A tryptophan on a β-strand is the most distinctive residue of this site, which lies on a cupin domain protein of the (S)-ureidoglycine aminohydrolase type from Pseudomonadota. The binder is a helical miniprotein of 70 residues.

Target sequence: MSLTIIDRSMTIARLHPWGSLSKLGAEILEGGDVQAYGDATHGAPADPINAGYFGTSKGTYRLVYPFSEQATILQGEVRITDESTGRSALFRAGDSWFVEKGTSTLWEVLSDSFTKHYLAFS

Starting binder: MTYEEMKEKFKENIKEAAEKGKIPADDETFEKIDKLFDENRDKYEKYLDPEGMFLLFMAFFNAFYSEYMQ

A model of the two together, with the target as the first chain:
């Protein structure tokens, strides 16, 4: 049991590389070889509740959410569209969202990269 | 997709990360990935559906980096 500080200045350069986002289950629409980065801050992904940093390089991609998530963007600028409703919003540092497991989302990373911190629920 | 196919995709991503990052992608590394996947099959094989695939990759990337990046 501990307090974990979430670093608002986190960038993808400070996160471990996971390689190509397309091989992790995303459909890449623009930006070529979009790269993914991440590190856990709490728990493991199979746990009922877990948290971590995640980010990508610039691109446009589709991702179906494998869990429900509350997240805050830390750096960068992204547009996220909920494809089930067509609702779209622009997110910058400090902006947050909640997304339900199974939601198909369209991501447009408008900056060179972005990072977020997420709390995931299985 | 089979558990073995998932392991091979993980190795492909590690090769890409190594080319763009500062981690080794040598024979020893890939043998350790084989061992990591073999030792954890019972815990994670149930996540081989589309909903669990990203979660499985997250689990193995977190485990791999914890073990290798000390």
């Amino acid at each position: 049991m501990s307090l974990t500080i979430i670093d608002r200045s986190m960038t993808i350069a400070r996160l471990h590389p996971w390689g190509s986002l397309s091989k992790l289950g995303a459909e890449i629409l623009e930006g070529g070889d979009v790269q993914a980065y991440g590190d856990a801050t709490h728990g493991a992904p199979a746990d009922p509740i877990n948290a971590g940093y995640f980010g990508t390089s610039k691109g446009t991609y589709r991702l179906v959410y494998p869990f429900s998530e509350q997240a805050t963007i830390l750096q960068g600028e992204v547009r996220i569209t909920d494809e089930s409703t067509g609702r779209s919003a622009l997110f910058r540092a400090g902006d947050s969202w909640f997304v339900e497991k199974g939601t198909s989302t369209l991501w447009e990373v408008l900056s060179d990269s972005f990072t977020k911190h997420y709390l995931a629920f299985s | 997709m089979t558990y073995e196919e998932m392991k091979e995709k993980f190795k492909e991503n590690i090769k890409e990360a190594a080319e763009k990052g500062k981690i080794p992608a040598d024979d020893e590394t890939f043998e350790k990935i084989d061992k990591l996947f073999d030792e954890n099959r019972d815990k994670y094989e149930k996540y081989l559906d589309p909903e669990g695939m990203f979660l499985l990759f997250m689990a193995f990337f977190n485990a791999f980096y914890s073990e290798y990046m000390q």

The tryptophan is the target's W18. The binder's third helix lies across it and the target's nearby L24 and P45, while the first helix runs past the target's K23. All structures here come from a model, and their effects on binding are computed, not measured. Each candidate carries changes to the binder and is compared with the parent, the best design up to that point.

What does L55D do, given that this third-helix leucine rests against the target's P45? It is predicted to be severely damaging. The model can no longer place the binder with confidence, probably because a carboxylate pressed against a proline ring gives up water and gains no polar partner.

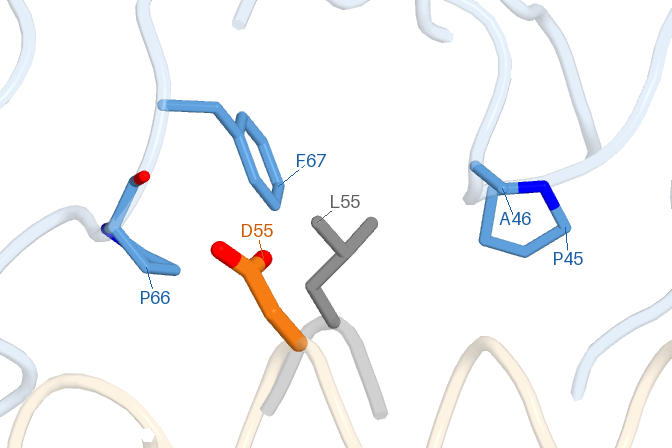
The binder's L55D change is shown near the target's P45, P66 and F67, with the old side chain gray, the new one orange and target residues blue. These views use one predicted model apiece and draw its polar contacts as dashes; a bond that most other predictions lack is treated as absent in the text.

How do K20E and G52N fare together, when first-helix K20 only grazes the target's Q35 and G52, in a loop, has no regular partner? By the model, this candidate is more likely to bind, and it becomes the parent. E20 lies against the target's Y37 and hydrogen-bonds to it, while N52 makes no lasting contact. The binder's E16 gains a hydrogen bond to Q35, though its E12 loses a salt bridge to the target's K23. The new polar contacts may help, but neither change can be credited alone.

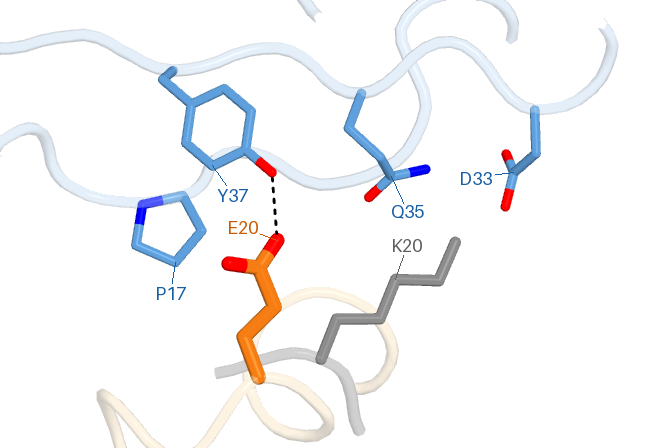
K20E is shown with the target's D33, Q35 and Y37.

What about F54L with Y65F, both in the third helix? The binder's F54 touches the target's L24, F54, L63 and P66, and its Y65 covers the target's H16, P17 and W18, with a hydrogen bond to the P17 backbone. The pair is predicted to be harmful. L54 keeps L63 and P66 and forms a backbone hydrogen bond with L24, but loses the target's F54. F65 keeps only H16 and W18. Either the smaller side chain or the missing hydroxyl could be responsible.

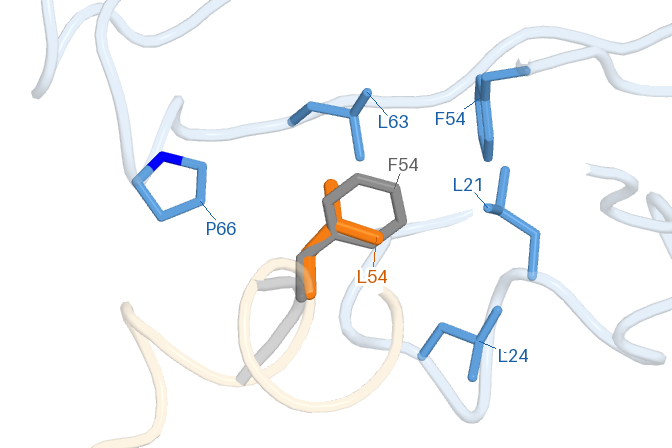
F54L is shown among the target's L24, F54, L63 and P66.

What follows from Y65V, which puts a small branched residue in place of that tyrosine over the target's H16, P17 and W18? The model makes binding far less likely and finds no reliable placement. Valine presumably cannot span this stretch of strand, and its side chain has no hydrogen bond to offer.

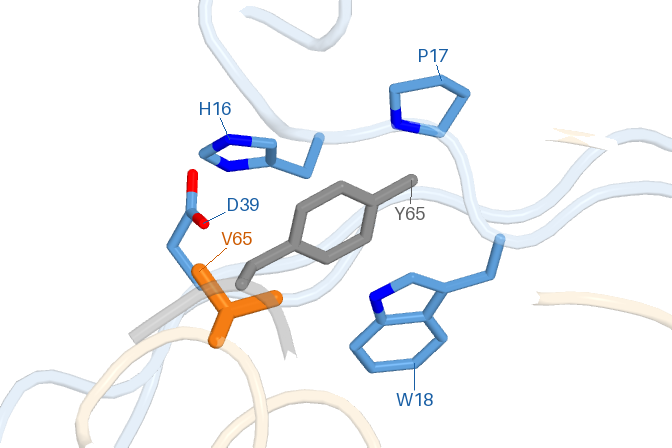
Y65V is shown beside the target's H16, P17 and W18.

How does F61L turn out, at a third-helix position that leans on the target's W18? The prediction is that it does great harm. Leucine still reaches W18, but the binder's N13 loses touch with the target's K23, and its E16 with G19 and the S20 backbone. A flat aromatic ring may seat the binder against the tryptophan in a way leucine cannot.

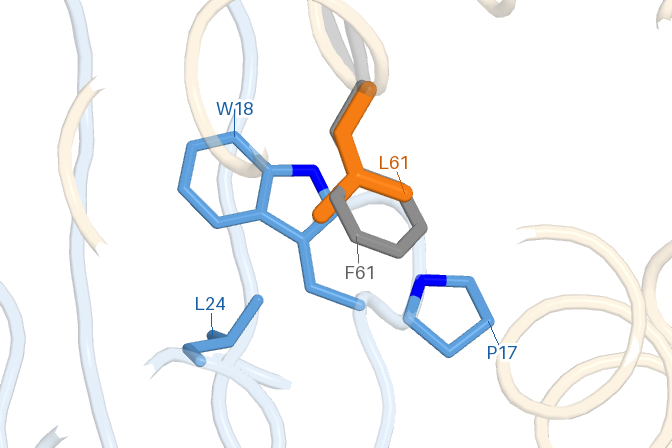
F61L is shown with the target's P17, W18 and L24.

Consider N13I in the first helix: what happens when an asparagine that touches the target's K23, and hydrogen-bonds to the backbone of W18 and S20, becomes isoleucine? The change is predicted to be advantageous and is carried forward. I13 keeps the K23 contact without the hydrogen bonds, and E16 lets go of the target's G19 and S20. Meanwhile the binder's Y47, M53 and F54 pick up the target's A46, G25 and W18, respectively. Nonpolar contact with the lysine's hydrocarbon stem, together with this resettling, seems to outweigh the lost bonds.

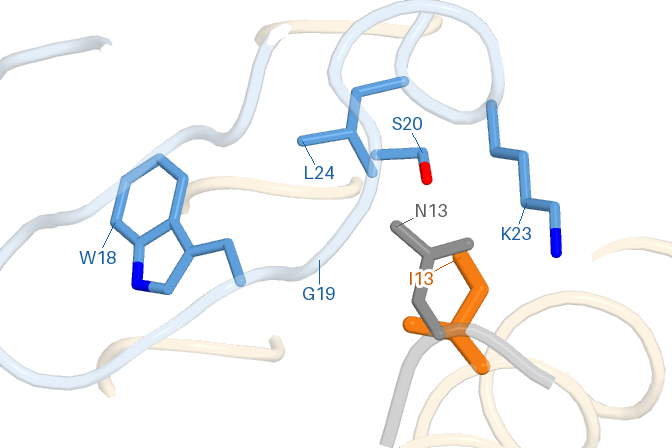
N13I is shown near the target's W18, S20 and K23.

What is the effect of M53I, where the third-helix methionine lies over the target's G25? This candidate is less likely to bind, by the model. Isoleucine loses G25 and only brushes L24, although the binder's K9 and I23 gain contacts with the target's K23 and P17. The shorter reach may carry a cost in this parent.

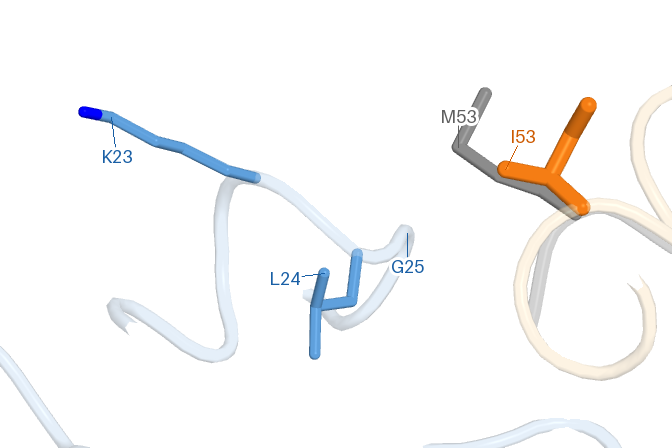
M53I is shown next to the target's L24 and G25.

Where do E51F and F57D lead, given that E51, in a loop, skims the target's V64 and P66, and third-helix F57 sits against the target's L24? Together they are predicted to be highly damaging, and the model settles on no convincing complex. A charge facing leucine is the likelier culprit on chemical grounds, but the two changes are not tested separately.

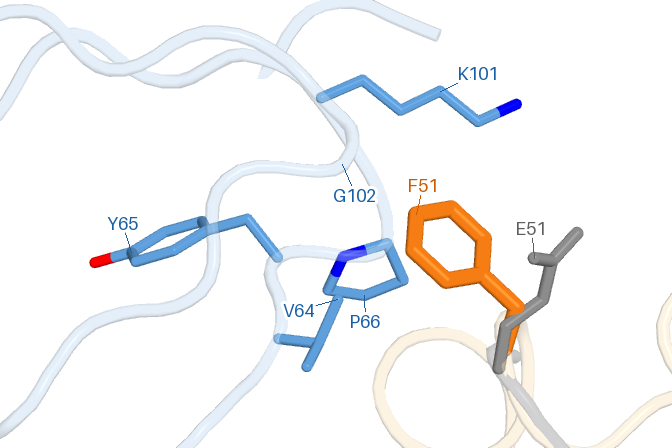
E51F is shown near the target's V64 and P66, with the variant laid onto the parent's pose.

What happens with I13N and M69S, when I13 contacts the target's K23 and M69, near the binder's C-terminus, just reaches the target's H16? Predicted binding becomes much less likely. N13 still meets K23, S69 still grazes H16, and the binder's K22 gains the target's P17. Undoing N13I plausibly contributes, but the contacts do not explain so large a drop, and M69S may share the blame.

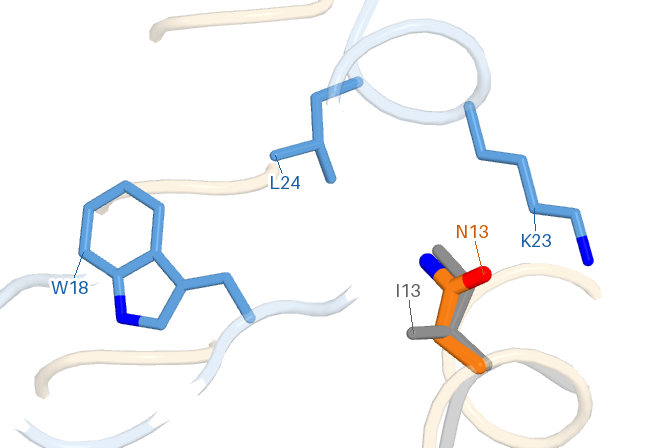
I13N is shown with the target's W18, K23 and L24.

And I13V with Y65F, which trims both the residue against the target's K23 and the tyrosine that covers H16 and bonds to the P17 backbone? The combination is predicted to be very harmful, leaving the binder's position uncertain. Only a methyl group and a hydroxyl are removed. Both candidates containing Y65F lose ground, which casts suspicion on the hydroxyl without isolating it.

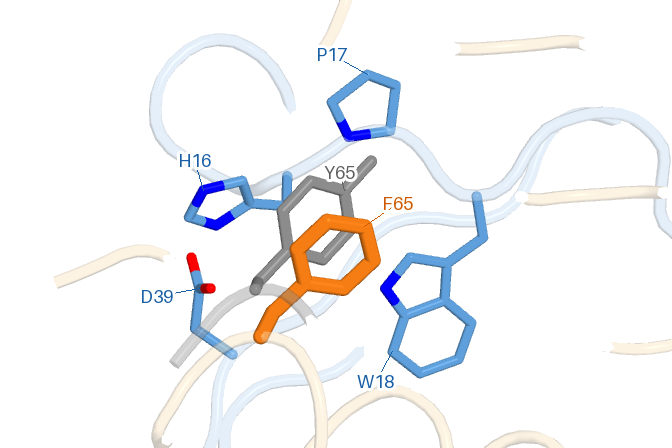
Y65F is shown beside the target's H16, P17 and W18.

What comes of A59G, at a third-helix alanine that sits against the target's P45? By the model, the candidate is far less likely to bind. Glycine hardly reaches the proline. Despite gains around the target's H16, P17 and W18, the binder's K43 loses a salt bridge to the target's D47, and its Y47 and M53 leave A46 and G25. The methyl group probably fills a tight space, and glycine may also loosen the helix.

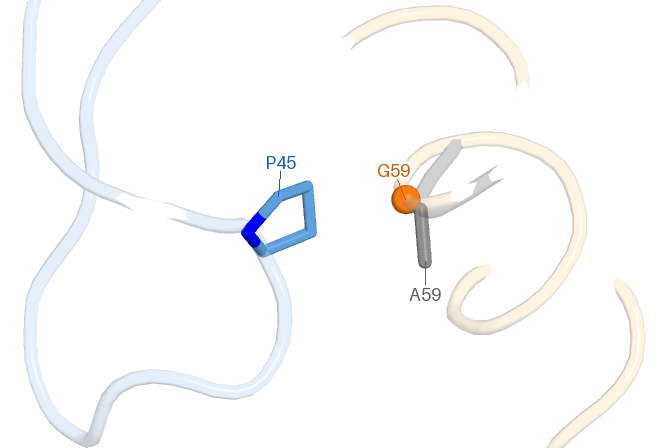
A59G is shown facing the target's P45.

How do F57Y and F61M perform, replacing the phenylalanines against the target's L24 and W18, respectively? Heavy damage is predicted. Both new residues keep those partners, but the binder's Y44, M53 and F54 lose their packing with the target's P45, G25 and W18. The loss of the ring at 61 would echo F61L, though the added hydroxyl at 57 could also disturb the fit.

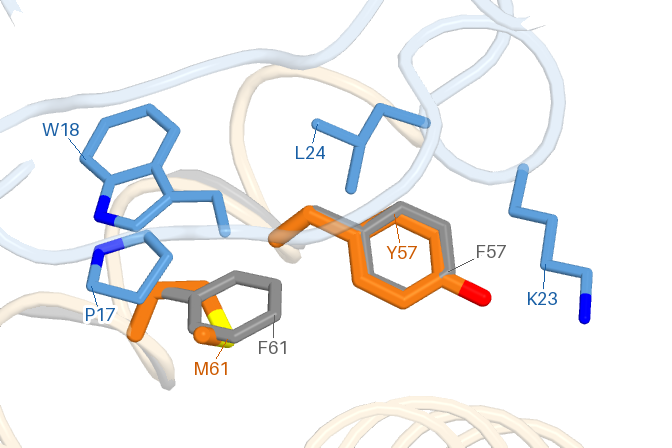
F57Y and F61M are shown with the target's W18 and L24.

What does Y65K bring, exchanging the tyrosine at the target's H16 and P17 for a long, charged side chain? It is predicted to be strongly harmful, and no dependable arrangement of the two proteins emerges. Lysine has length and can donate hydrogen bonds, so its failure, alongside valine's, suggests that a rigid ring is part of what this position needs.

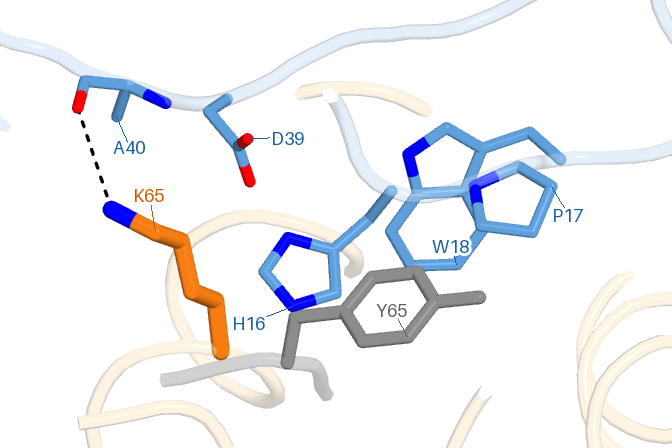
Y65K is shown near the target's H16, P17 and D39.

What of Y44W in the second helix, where tyrosine touches the target's P45 and hydrogen-bonds to its backbone? The change is predicted to be tolerated, with no real gain, so the parent stays. Tryptophan holds no consistent contact, and the binder's I13 and N62 lose the target's K23 and A40. However, the binder's K22 gains a hydrogen bond to the target's S20 and a salt bridge to D33, and its I23 meets W18, which may compensate.

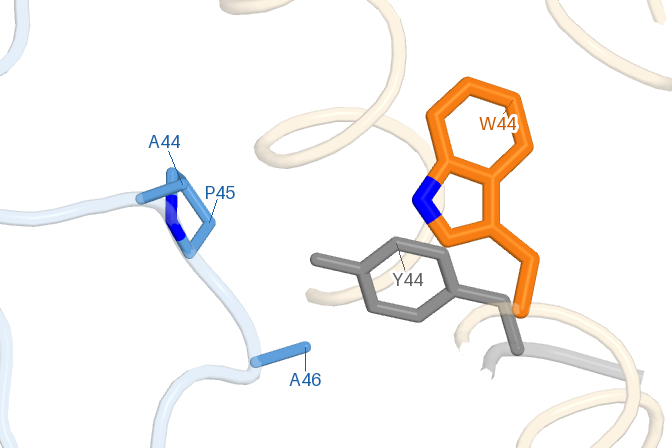
Y44W is shown by the target's A44, P45 and A46.

How does A17L fare, at a first-helix alanine with no regular target contact in this parent? It is predicted to be helpful, and this candidate becomes the parent. L17 reaches the target's P17, as does the binder's I23, and the binder's N62 adds a hydrogen bond to the backbone of the target's A40. The larger nonpolar side chain likely fills room beside the proline that alanine leaves empty.

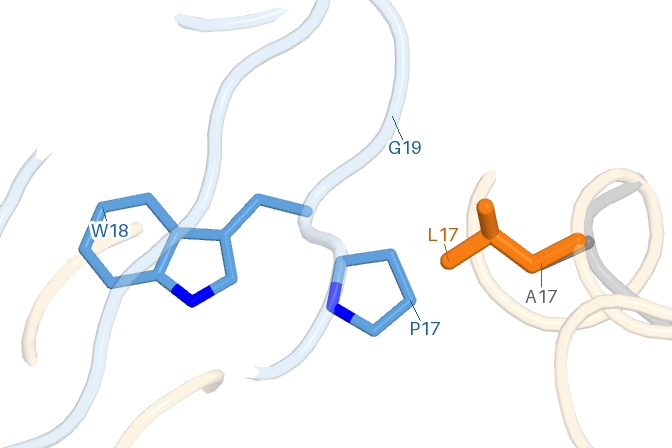
A17L is shown with the target's P17, W18 and G19.

With L17 in place, what does A59G do to the alanine's fit against the target's P45? The model again rates binding as much less likely. Glycine scarcely meets P45 and the binder's Y44 stops packing against it, while K9 gains the target's K23. The same result in two parents supports a need for the methyl group, whether for packing or for helix stability.

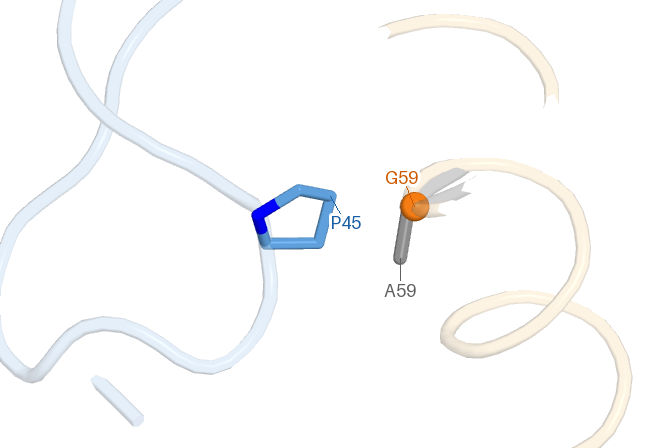
A59G is shown opposite the target's P45.

And M53I in this parent, where the methionine touches both the target's L24 and G25? Here it is predicted to be harmless, though no improvement, and it is not kept. Isoleucine once more only brushes L24. The contacts do not explain why it costs less than before, but the methionine's value evidently depends on the rest of the design.

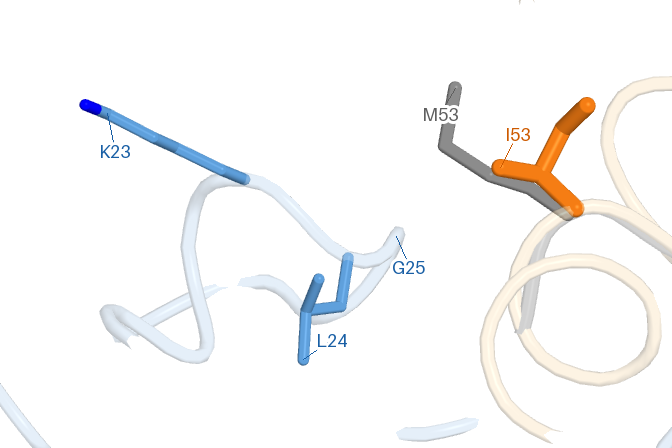
M53I is shown beside the target's K23, L24 and G25.

What results from E16D, which shortens the first-helix glutamate that forms a salt bridge with the target's K23? The candidate is about as likely to bind as its parent, by the model, and the parent stands. Aspartate keeps the salt bridge, probably because the flexible lysine can adjust to either length.

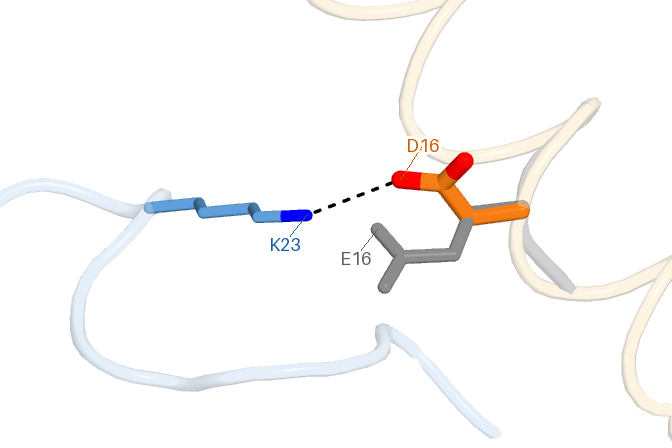
E16D is shown with the target's K23.

How does Y47L turn out, at a loop tyrosine resting on the target's A46? It is predicted to be tolerated without benefit, so Y47 remains. Leucine keeps the A46 contact, suggesting that the ring is dispensable. The binder's K43 and Y44 lose the target's D47 and P45, perhaps offset by K9, N52 and N62 gaining the target's K23, V64 backbone and A44.

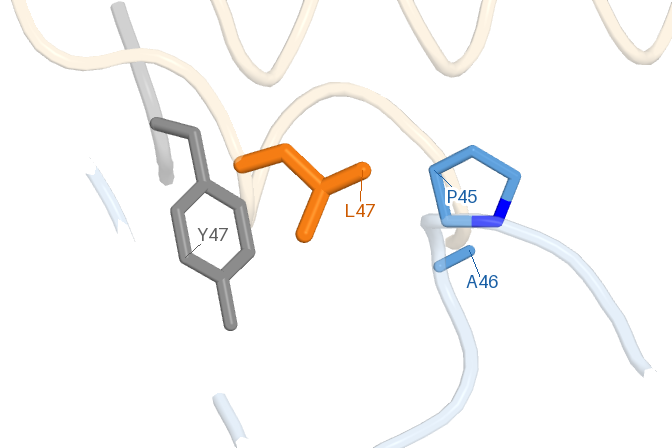
Y47L is shown next to the target's P45 and A46.

The best design overall carries N13I, A17L, K20E and G52N. It is predicted to be far more likely to bind than the starting design, and the model is confident of its interface.

Final binder: MTYEEMKEKFKEIIKELAEEGKIPADDETFEKIDKLFDENRDKYEKYLDPENMFLLFMAFFNAFYSEYMQ

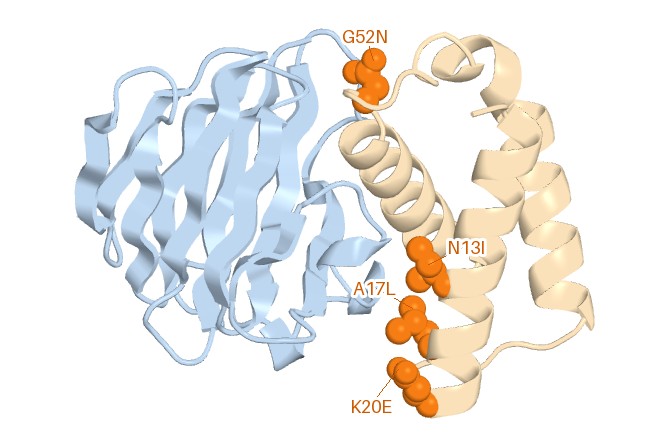
The whole final complex is shown with the target pale blue, the binder pale orange and the side chains that differ from the start as orange spheres.

The predictions favor a closely fitted, largely nonpolar face on the binder's third helix. They prefer phenylalanine at 61 against the target's W18, and tyrosine at 65, where it covers H16 and P17 and bonds to the P17 backbone. Against the target's P45, they favor leucine at 55 and alanine at 59. The binder's F54 and F57, both on the target's L24, look worth keeping, although they are changed only in pairs. Its M58 touches the target's W18, P45, F67 and Y118 but is never tested.

On the first helix, the model favors isoleucine at 13 against the target's K23 and leucine at 17 against P17, and it accepts either acidic residue at 16. E20 and N52 are favored only as a pair, and neither is a steady contact in the final complex. There is some freedom at binder positions 44 and 47 and, depending on the parent, at 53. The predictions argue against putting charge into the nonpolar face, placing glycine at 59, or giving up the aromatic rings at 61 and 65.